Biochemist: The target is a DUF2267 domain-containing protein: MAFNFEDKQKDAINLLKKVAEEMGTDDLNKAGRVFRAVLQAIRDRLPVNDAVHFAAQLPTIWKGIYYDQYDPAKVPVKIRSQQEWINFIRSKNAFAANNDFIRDCDIVESFQAVFKALHHCISAGELQKVKDAMHHEIQELLEV

The starting minibinder is: DDDLEILLNIFADFSNNPEVAYIFSQLKSVYEKYSNGKGSKEEIKKAFKEARKAVKKFIKKHGENPSPSSKAVALALEVILAELEELINS

Here is the predicted structure of the unmutated complex.
């Protein structure tokens, strides 16, 4: 297909709608804040080469959001428990931490919802690499 | 355009990159002037030209040693800028 800016906007919104659906909400601003936080947490958990391969499959606008503030010198971030992962996601967006996912279970549910929605655009092989990068307690939460 | 507003909100609200946050605040300001009817067409076009200048400055600054990340951010900015231009000139 020919490159088209309107198509890139539509691709981004369509993926966001999938995320919102998996979260059980019709609030696209909430879904967007949650999606941004989870994407950037995944980005920083992955070694640089895996983070780049993962991003190659994101729609254009979400790829830009994913790479915002990316510092490859500081990755992969060590995550040694489910609680550390929850805290890490919470740290990515202070507004979301105070408004969108107050409880730890909200963060776990949001992470699972995003991971499920990502099957829309991310291949099973790349999602398996994300799962493999996680602590075993977190791996149990994810289906590829 | 509800889709554009949603994307602007997502980018603008919590970017910890001051350079990117500034650019998106400029783009969001143009959108708000247009959608709220609070600016003349001349004022909106002037604000858009300033936002476009900021985007082009970012692209030029990071184009000398582009990385996959700087390319991705630049392309996302170009998409938003193009959609905003189409909106305010419609």
């Amino acid at each position: 297909m020919a490159f088209n800016f309107e198509d890139k906007q539509k691709d981004a919104i369509n993926l966001l709608k999938k995320v919102a659906e998996e979260m059980g909400t019709d609030d696209l601003n909430k879904a967007g804040r949650v999606f941004r936080a989870v994407l950037q947490a995944i980005r920083d958990r992955l070694p640089v080469n895996d983070a780049v391969h993962f991003a190659a499959q994101l729609p254009t606008i979400w790829k830009g959001i994913y790479y915002d503030q990316y510092d490859p010198a500081k990755v992969p971030v060590k995550i040694r428990s489910q609680q550390e992962w929850i805290n890490f996601i919470r740290s990515k967006n202070a507004f979301a931490a105070n408004n969108d996912f107050i409880r730890d279970c909200d963060i776990v549910e949001s992470f699972q919802a995003v991971f499920k929605a990502l099957h829309h655009c991310i291949s099973a092989g790349e999602l398996q690499k994300v799962k493999d990068a996680m602590h075993h307690e977190i791996q149990e939460l994810l289906e590829v | 355009d509800d889709d554009l507003e949603i994307l602007l909100n997502i980018f603008a609200d919590f970017s910890n990159n001051p350079e990117v946050a500034y650019i998106f605040s400029q783009l969001k300001s143009v959108y708000e002037k247009y959608s709220n009817g609070k600016g003349s067409k001349e004022e909106i076009k002037k604000a858009f030209k300033e936002a476009r200048k900021a985007v082009k400055k970012f692209i030029k600054k990071h184009g000398e040693n582009p990385s996959p990340s700087s390319k991705a951010v630049a392309l996302a900015l170009e998409v938003i800028l193009a959609e905003l231009e189409e909106l305010i000139n419609s």

Structural biologist: All structures and binding effects here are predictions from modelled interfaces, not measurements.

Biochemist: What happens with binder replacements F to S at position 14, N to Q at position 16 and A to G at position 82?

Structural biologist: They are predicted to improve binding, so this variant becomes the incumbent, the design to build on and beat. Binder F14 lies against target N93 and F95; S14 instead adds side-chain hydrogen bonding and packing to an existing backbone bond with target R36. Binder Q16 still holds target Q69, while G82 largely withdraws from target F5. The new polar contact may help, but its effect isn't isolated.

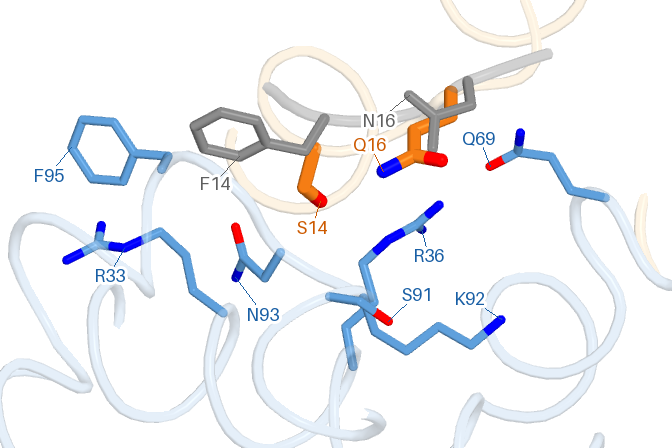
N to Q at position 16 and F to S at position 14 (old side chains gray, new orange), with target R36, Q69 and F95 in blue. Only one of the repeated predictions is pictured each time, with dashes for its possible hydrogen bonds; the text counts only contacts that most of the models share.

Biochemist: What about L to V at position 4 with Q to N at position 16?

Structural biologist: That is predicted to impair binding severely. Binder position 4 loses a marginal contact with target Q9, and the shorter N16 bonds to target Q69 without the former backbone link. The binder also shifts, pulling its L7 off target A12, I13 and I61, which may be the main cost.

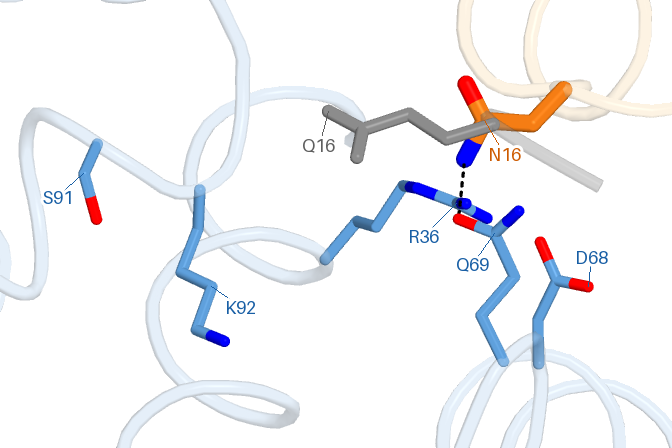
Q to N at position 16, with target D68 and Q69.

Biochemist: And I to L at position 10 with V to A at position 79?

Structural biologist: The pair is predicted to be deleterious. Binder L10 keeps target G32 and W62 and adds I65, but A79 gives up target K8 and I61, retaining only F5. Binder L75 also leaves target T60. Alanine is probably too small to fill valine's space.

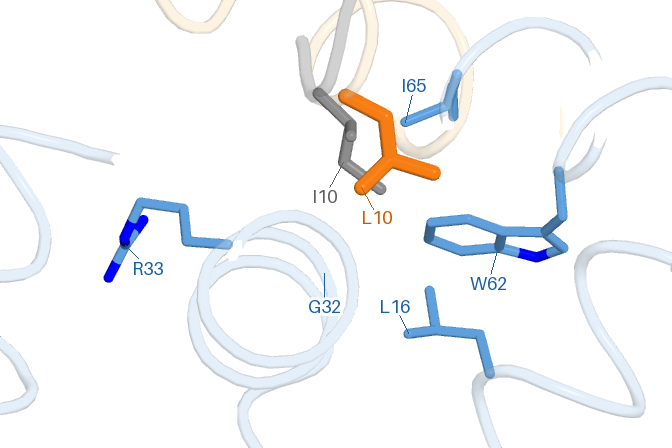
I to L at position 10, with target G32, W62 and I65.

Biochemist: How do N to K at position 9 and A to T at position 72 fare?

Structural biologist: They are predicted to diminish binding sharply. In the incumbent, binder N9 grazes target N29, and A72 nestles against target K63 and Y67. A branched threonine might crowd that spot, but the variant cannot be placed reliably on the target, so there are no new contacts to interpret.

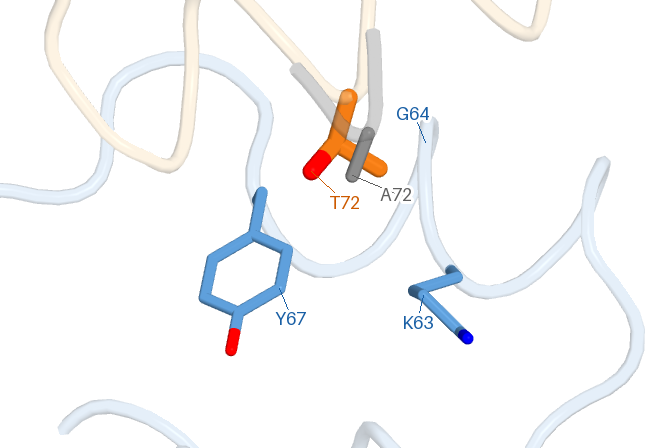
A to T at position 72, with target K63, G64 and Y67.

Biochemist: Take D to I at position 3 and L to E at position 4.

Structural biologist: This variant is predicted to be strongly deleterious. Beforehand, binder D3 rests on target Q9 and I13, and L4 only brushes that glutamine. The replacements swap acidic and hydrophobic character at the start of the first helix, but no trustworthy bound arrangement emerges, leaving the cause unclear.

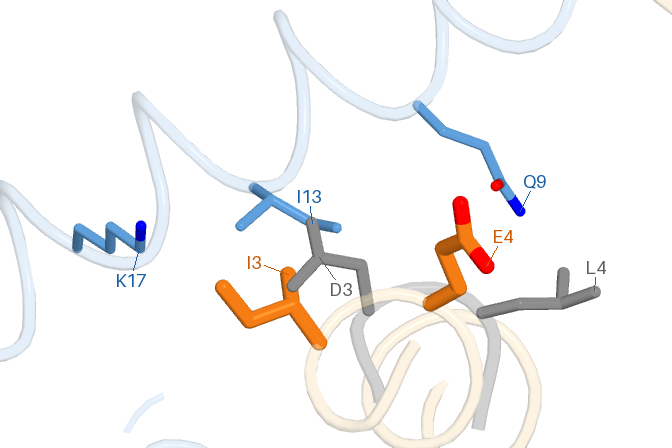
D to I at position 3 and L to E at position 4, with target Q9 and I13.

Biochemist: What of E to L at position 83 and E to Q at position 86?

Structural biologist: They are predicted to boost binding greatly, and both enter the incumbent. In the binder's fourth helix, L83 keeps glutamate's packing against target F5, E6 and Q9, though the hydrogen bond to the E6 backbone goes. Binder position 86, previously out of steady contact, now skims target F5 and E6. Removing negative charges near that glutamate plausibly eases repulsion, and leucine should suit the aromatic ring.

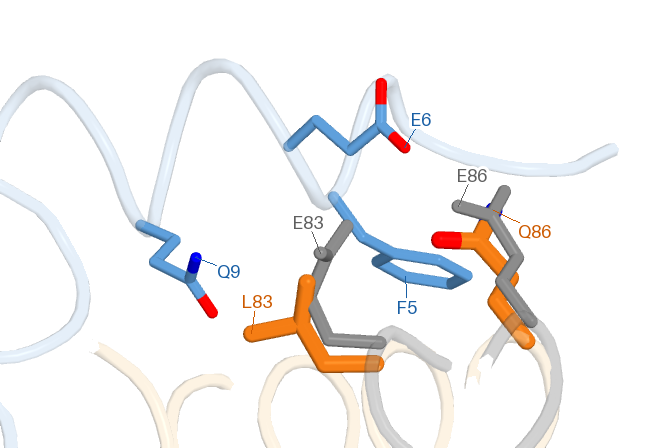
E to L at position 83 and E to Q at position 86, with target F5, E6 and Q9.

Biochemist: And I to V at position 6 with A to P at position 72?

Structural biologist: These are predicted to be neutral, so the incumbent stays. Binder position 6 still meets target L28, and position 72 still meets target K63 and Y67. Proline often disrupts helices, but may be tolerated this near the start of one.

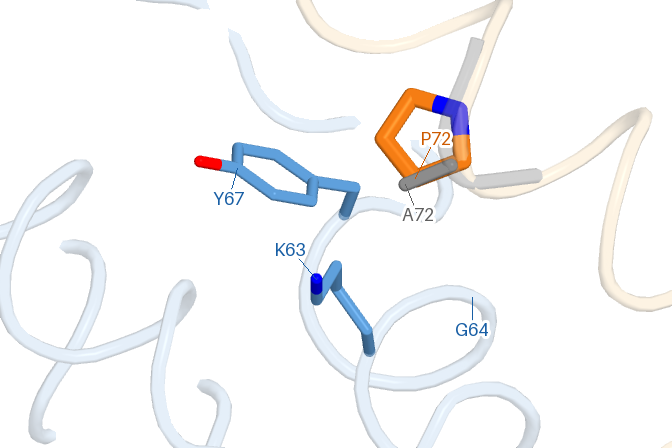
A to P at position 72, with target K63 and Y67.

Biochemist: What follows from S to P at position 14 and L to M at position 83?

Structural biologist: The combination is predicted to impair binding. Binder M83 keeps leucine's partners, but P14 loses serine's hydrogen bond and packing with target R36, and nearby Q16 loses its backbone bond to target Q69. Proline, rigid and lacking a hydroxyl, seems the likelier cause.

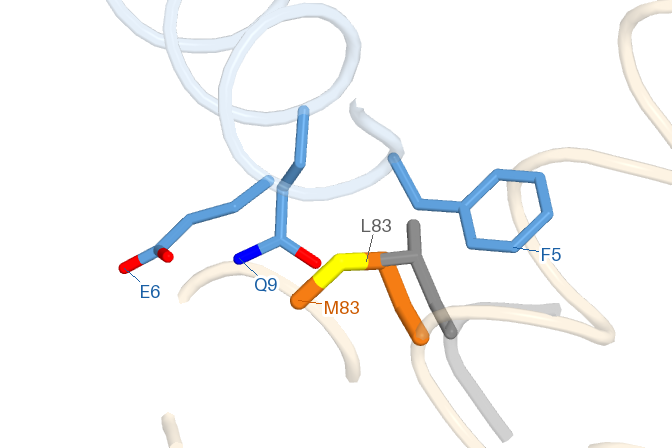
L to M at position 83, with target F5, E6 and Q9.

Biochemist: Consider S to F at position 15, S to N at position 67 and S to A at position 69.

Structural biologist: Together they are predicted to diminish binding. Binder F15 leans on target D68, where serine has no persistent contact in this comparison. Binder position 67 stays off the target, position 69 stays on target Y67, and F11 trades target G64 for I61. The bulky new ring may disturb neighboring packing.

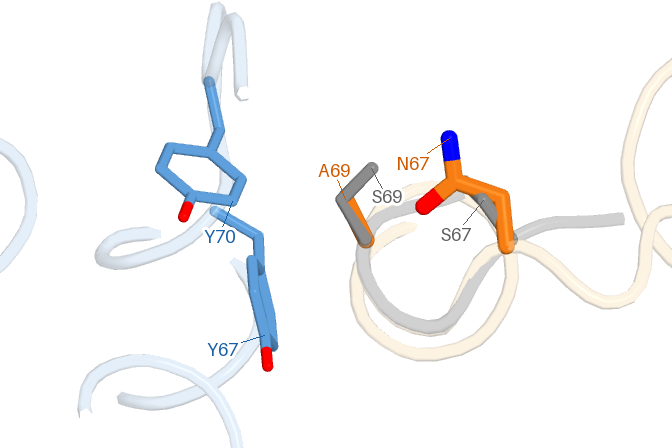
S to A at position 69 and S to N at position 67, with target Y67 and Y70.

Biochemist: How about D to N at position 3 with L to N at position 75?

Structural biologist: The variant is predicted to be neutral and isn't kept. Binder N3 retains target I13 but not Q9, while N75 loses most of leucine's contact with target F3 and T60. Those contacts may contribute little, unless the replacements offset each other.

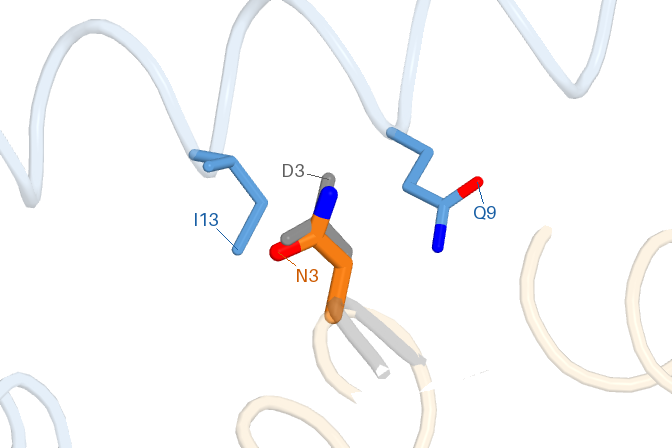
D to N at position 3, with target Q9 and I13.

Biochemist: And A to V at position 76 with V to I at position 79?

Structural biologist: They are predicted to leave binding about the same, so the incumbent stands. Binder V76 settles against target I61, which alanine hardly reaches, and I79 adds target T60 to F5, K8 and I61. Extra hydrophobic bulk brings no evident gain, perhaps because this patch is adequately filled.

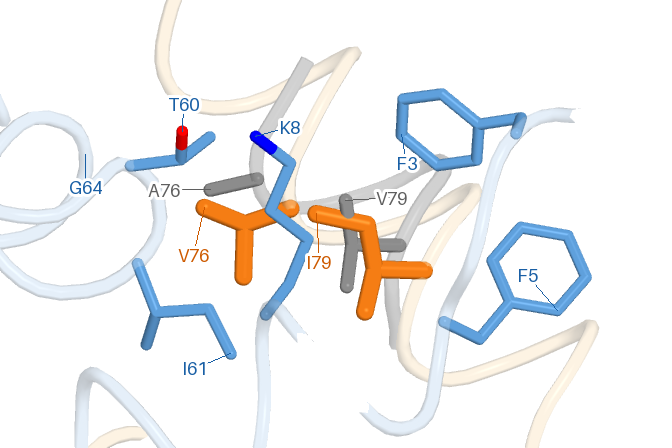
V to I at position 79 and A to V at position 76, with target F5, T60 and I61.

Biochemist: What about D to Y at position 3, Q to K at position 16 and L to Y at position 83?

Structural biologist: That set is predicted to impair binding greatly. Binder Y3 exchanges target Q9 for K17 and L28, hydrogen bonding to the lysine. Binder K16 adds target F95, Y83 keeps leucine's partners, and L7 loses target Q9. These contacts don't explain so large a decline.

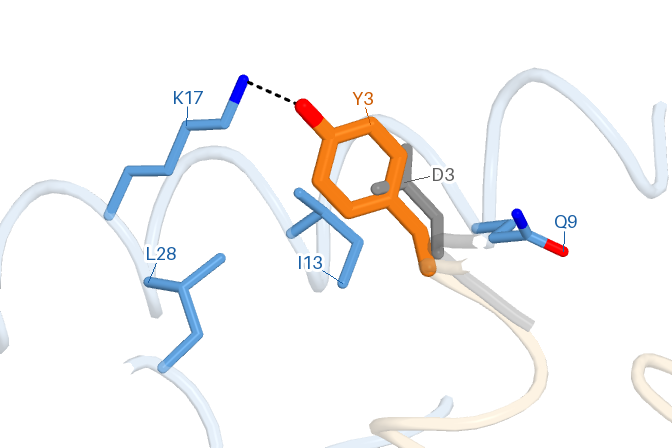
D to Y at position 3, with target Q9, I13, K17 and L28.

Biochemist: How do I to V at position 10 and S to A at position 69 fare?

Structural biologist: They are predicted to be beneficial, and both are carried forward. The smaller binder V10 still fits against target G32 and W62, while A69 keeps target Y67 and gains Y70. A methyl group may suit those rings better than a hydroxyl, though A69 also appears in an earlier losing variant and can't take sole credit.

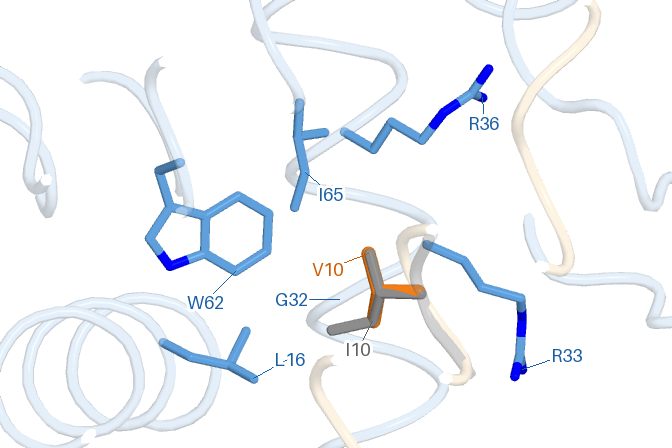
I to V at position 10, with target G32 and W62.

Biochemist: Take S to F at position 15 with A to V at position 76.

Structural biologist: This is predicted to be highly deleterious. In the current incumbent, binder S15 hydrogen bonds to target D68; phenylalanine replaces that bond with packing on target G64, I65 and D68. Binder V76 reaches target I61, but V10 loses target W62. Covering a carboxylate with a nonpolar ring is probably costly.

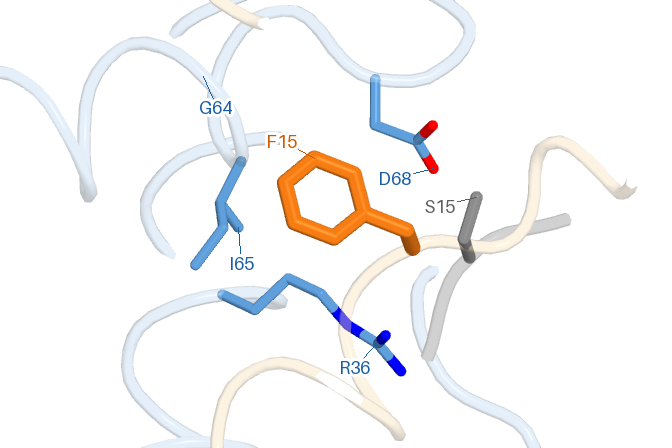
S to F at position 15, with target G64, I65 and D68.

Biochemist: And Q to G at position 16 with V to P at position 73?

Structural biologist: These are predicted to diminish binding. Binder G16 loses the backbone bond and most of the packing with target Q69. Binder P73 touches target Y67 as valine does. A floppier loop or a strained helix could be responsible.

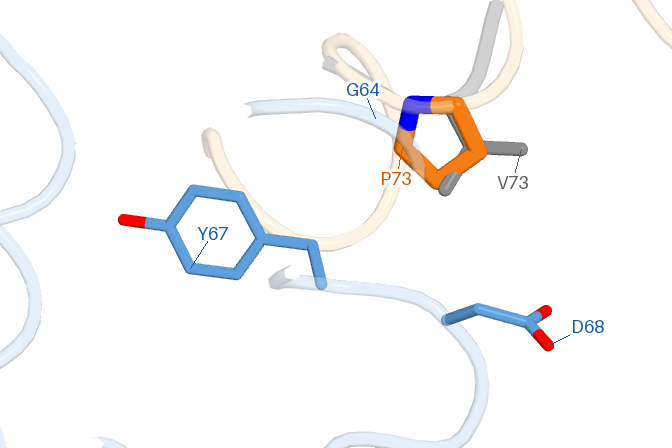
V to P at position 73, with target G64, Y67 and D68.

Biochemist: What of N to Q at position 9, S to F at position 15 and A to R at position 21?

Structural biologist: They are predicted to impair binding severely. Binder position 9 still only grazes target N29, and position 21 remains without a steady partner. Binder F15 again forfeits the hydrogen bond to target D68, while V10 and F11 lose target G32 and G64, respectively. Phenylalanine is the recurring suspect, although it never appears alone.

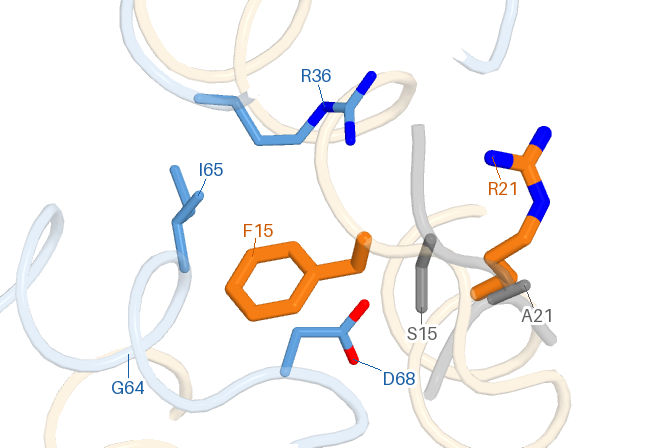
S to F at position 15 and A to R at position 21, with target G64, I65 and D68.

Biochemist: How about D to E at position 13, S to A at position 14 and A to F at position 69?

Structural biologist: The variant is predicted to be deleterious. Binder positions 13 and 14 touch the target only lightly in the incumbent; now E13 forms a salt bridge with target R33, and A14 has packing and a backbone bond with target R36. Binder F69 adds target V52 and P72. These gains leave the decline unexplained.

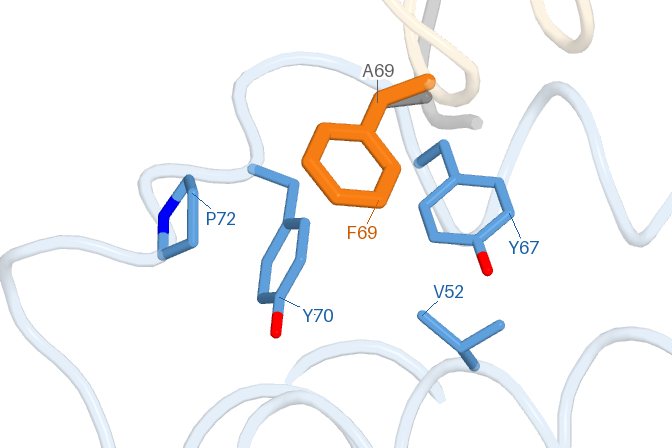
A to F at position 69, with target V52, Y67, Y70 and P72.

Biochemist: Which design is best overall?

Structural biologist: The incumbent carrying V10, S14, Q16, A69, G82, L83 and Q86, a combination predicted to improve binding greatly over the start: DDDLEILLNVFADSSQNPEVAYIFSQLKSVYEKYSNGKGSKEEIKKAFKEARKAVKKFIKKHGENPSPASKAVALALEVILGLLEQLINS

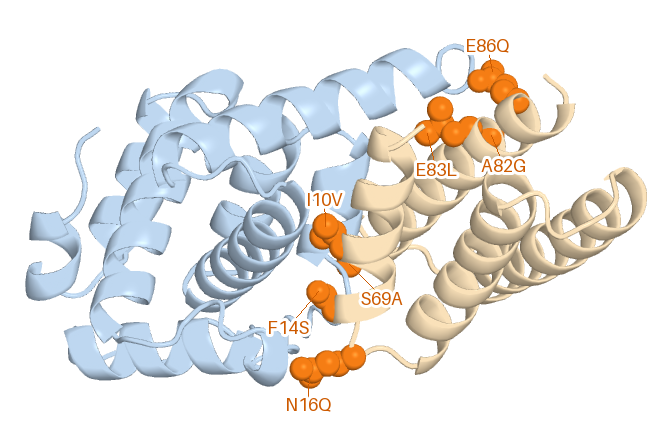
The final complex, with the target pale blue, the binder pale orange and side chains that differ from the start as orange spheres.

Biochemist: So what does this target want from a binder?

Structural biologist: The predictions favor modestly sized hydrophobic side chains on two helices. On the first, binder L7 covers target I13 and I61, V10 meets target G32 and W62, and the larger F11 lies on target G64 and I65. On the fourth, binder A69, A72 and V73 gather around target Y67, valine or isoleucine at position 79 spans target F5 and I61, and L83 with Q86 offers an uncharged surface near target F5 and E6.

Around the binder's loop, the predictions favor polar residues: S14 near target R36, S15 by D68 and Q16 against Q69. They argue against phenylalanine at binder position 15 and, more tentatively because replacements come in groups, shortening positions 16 or 79, proline at 14 or 73, and large hydrophobic residues at 3. Added bulk or extra contacts alone are a poor guide to better predicted binding.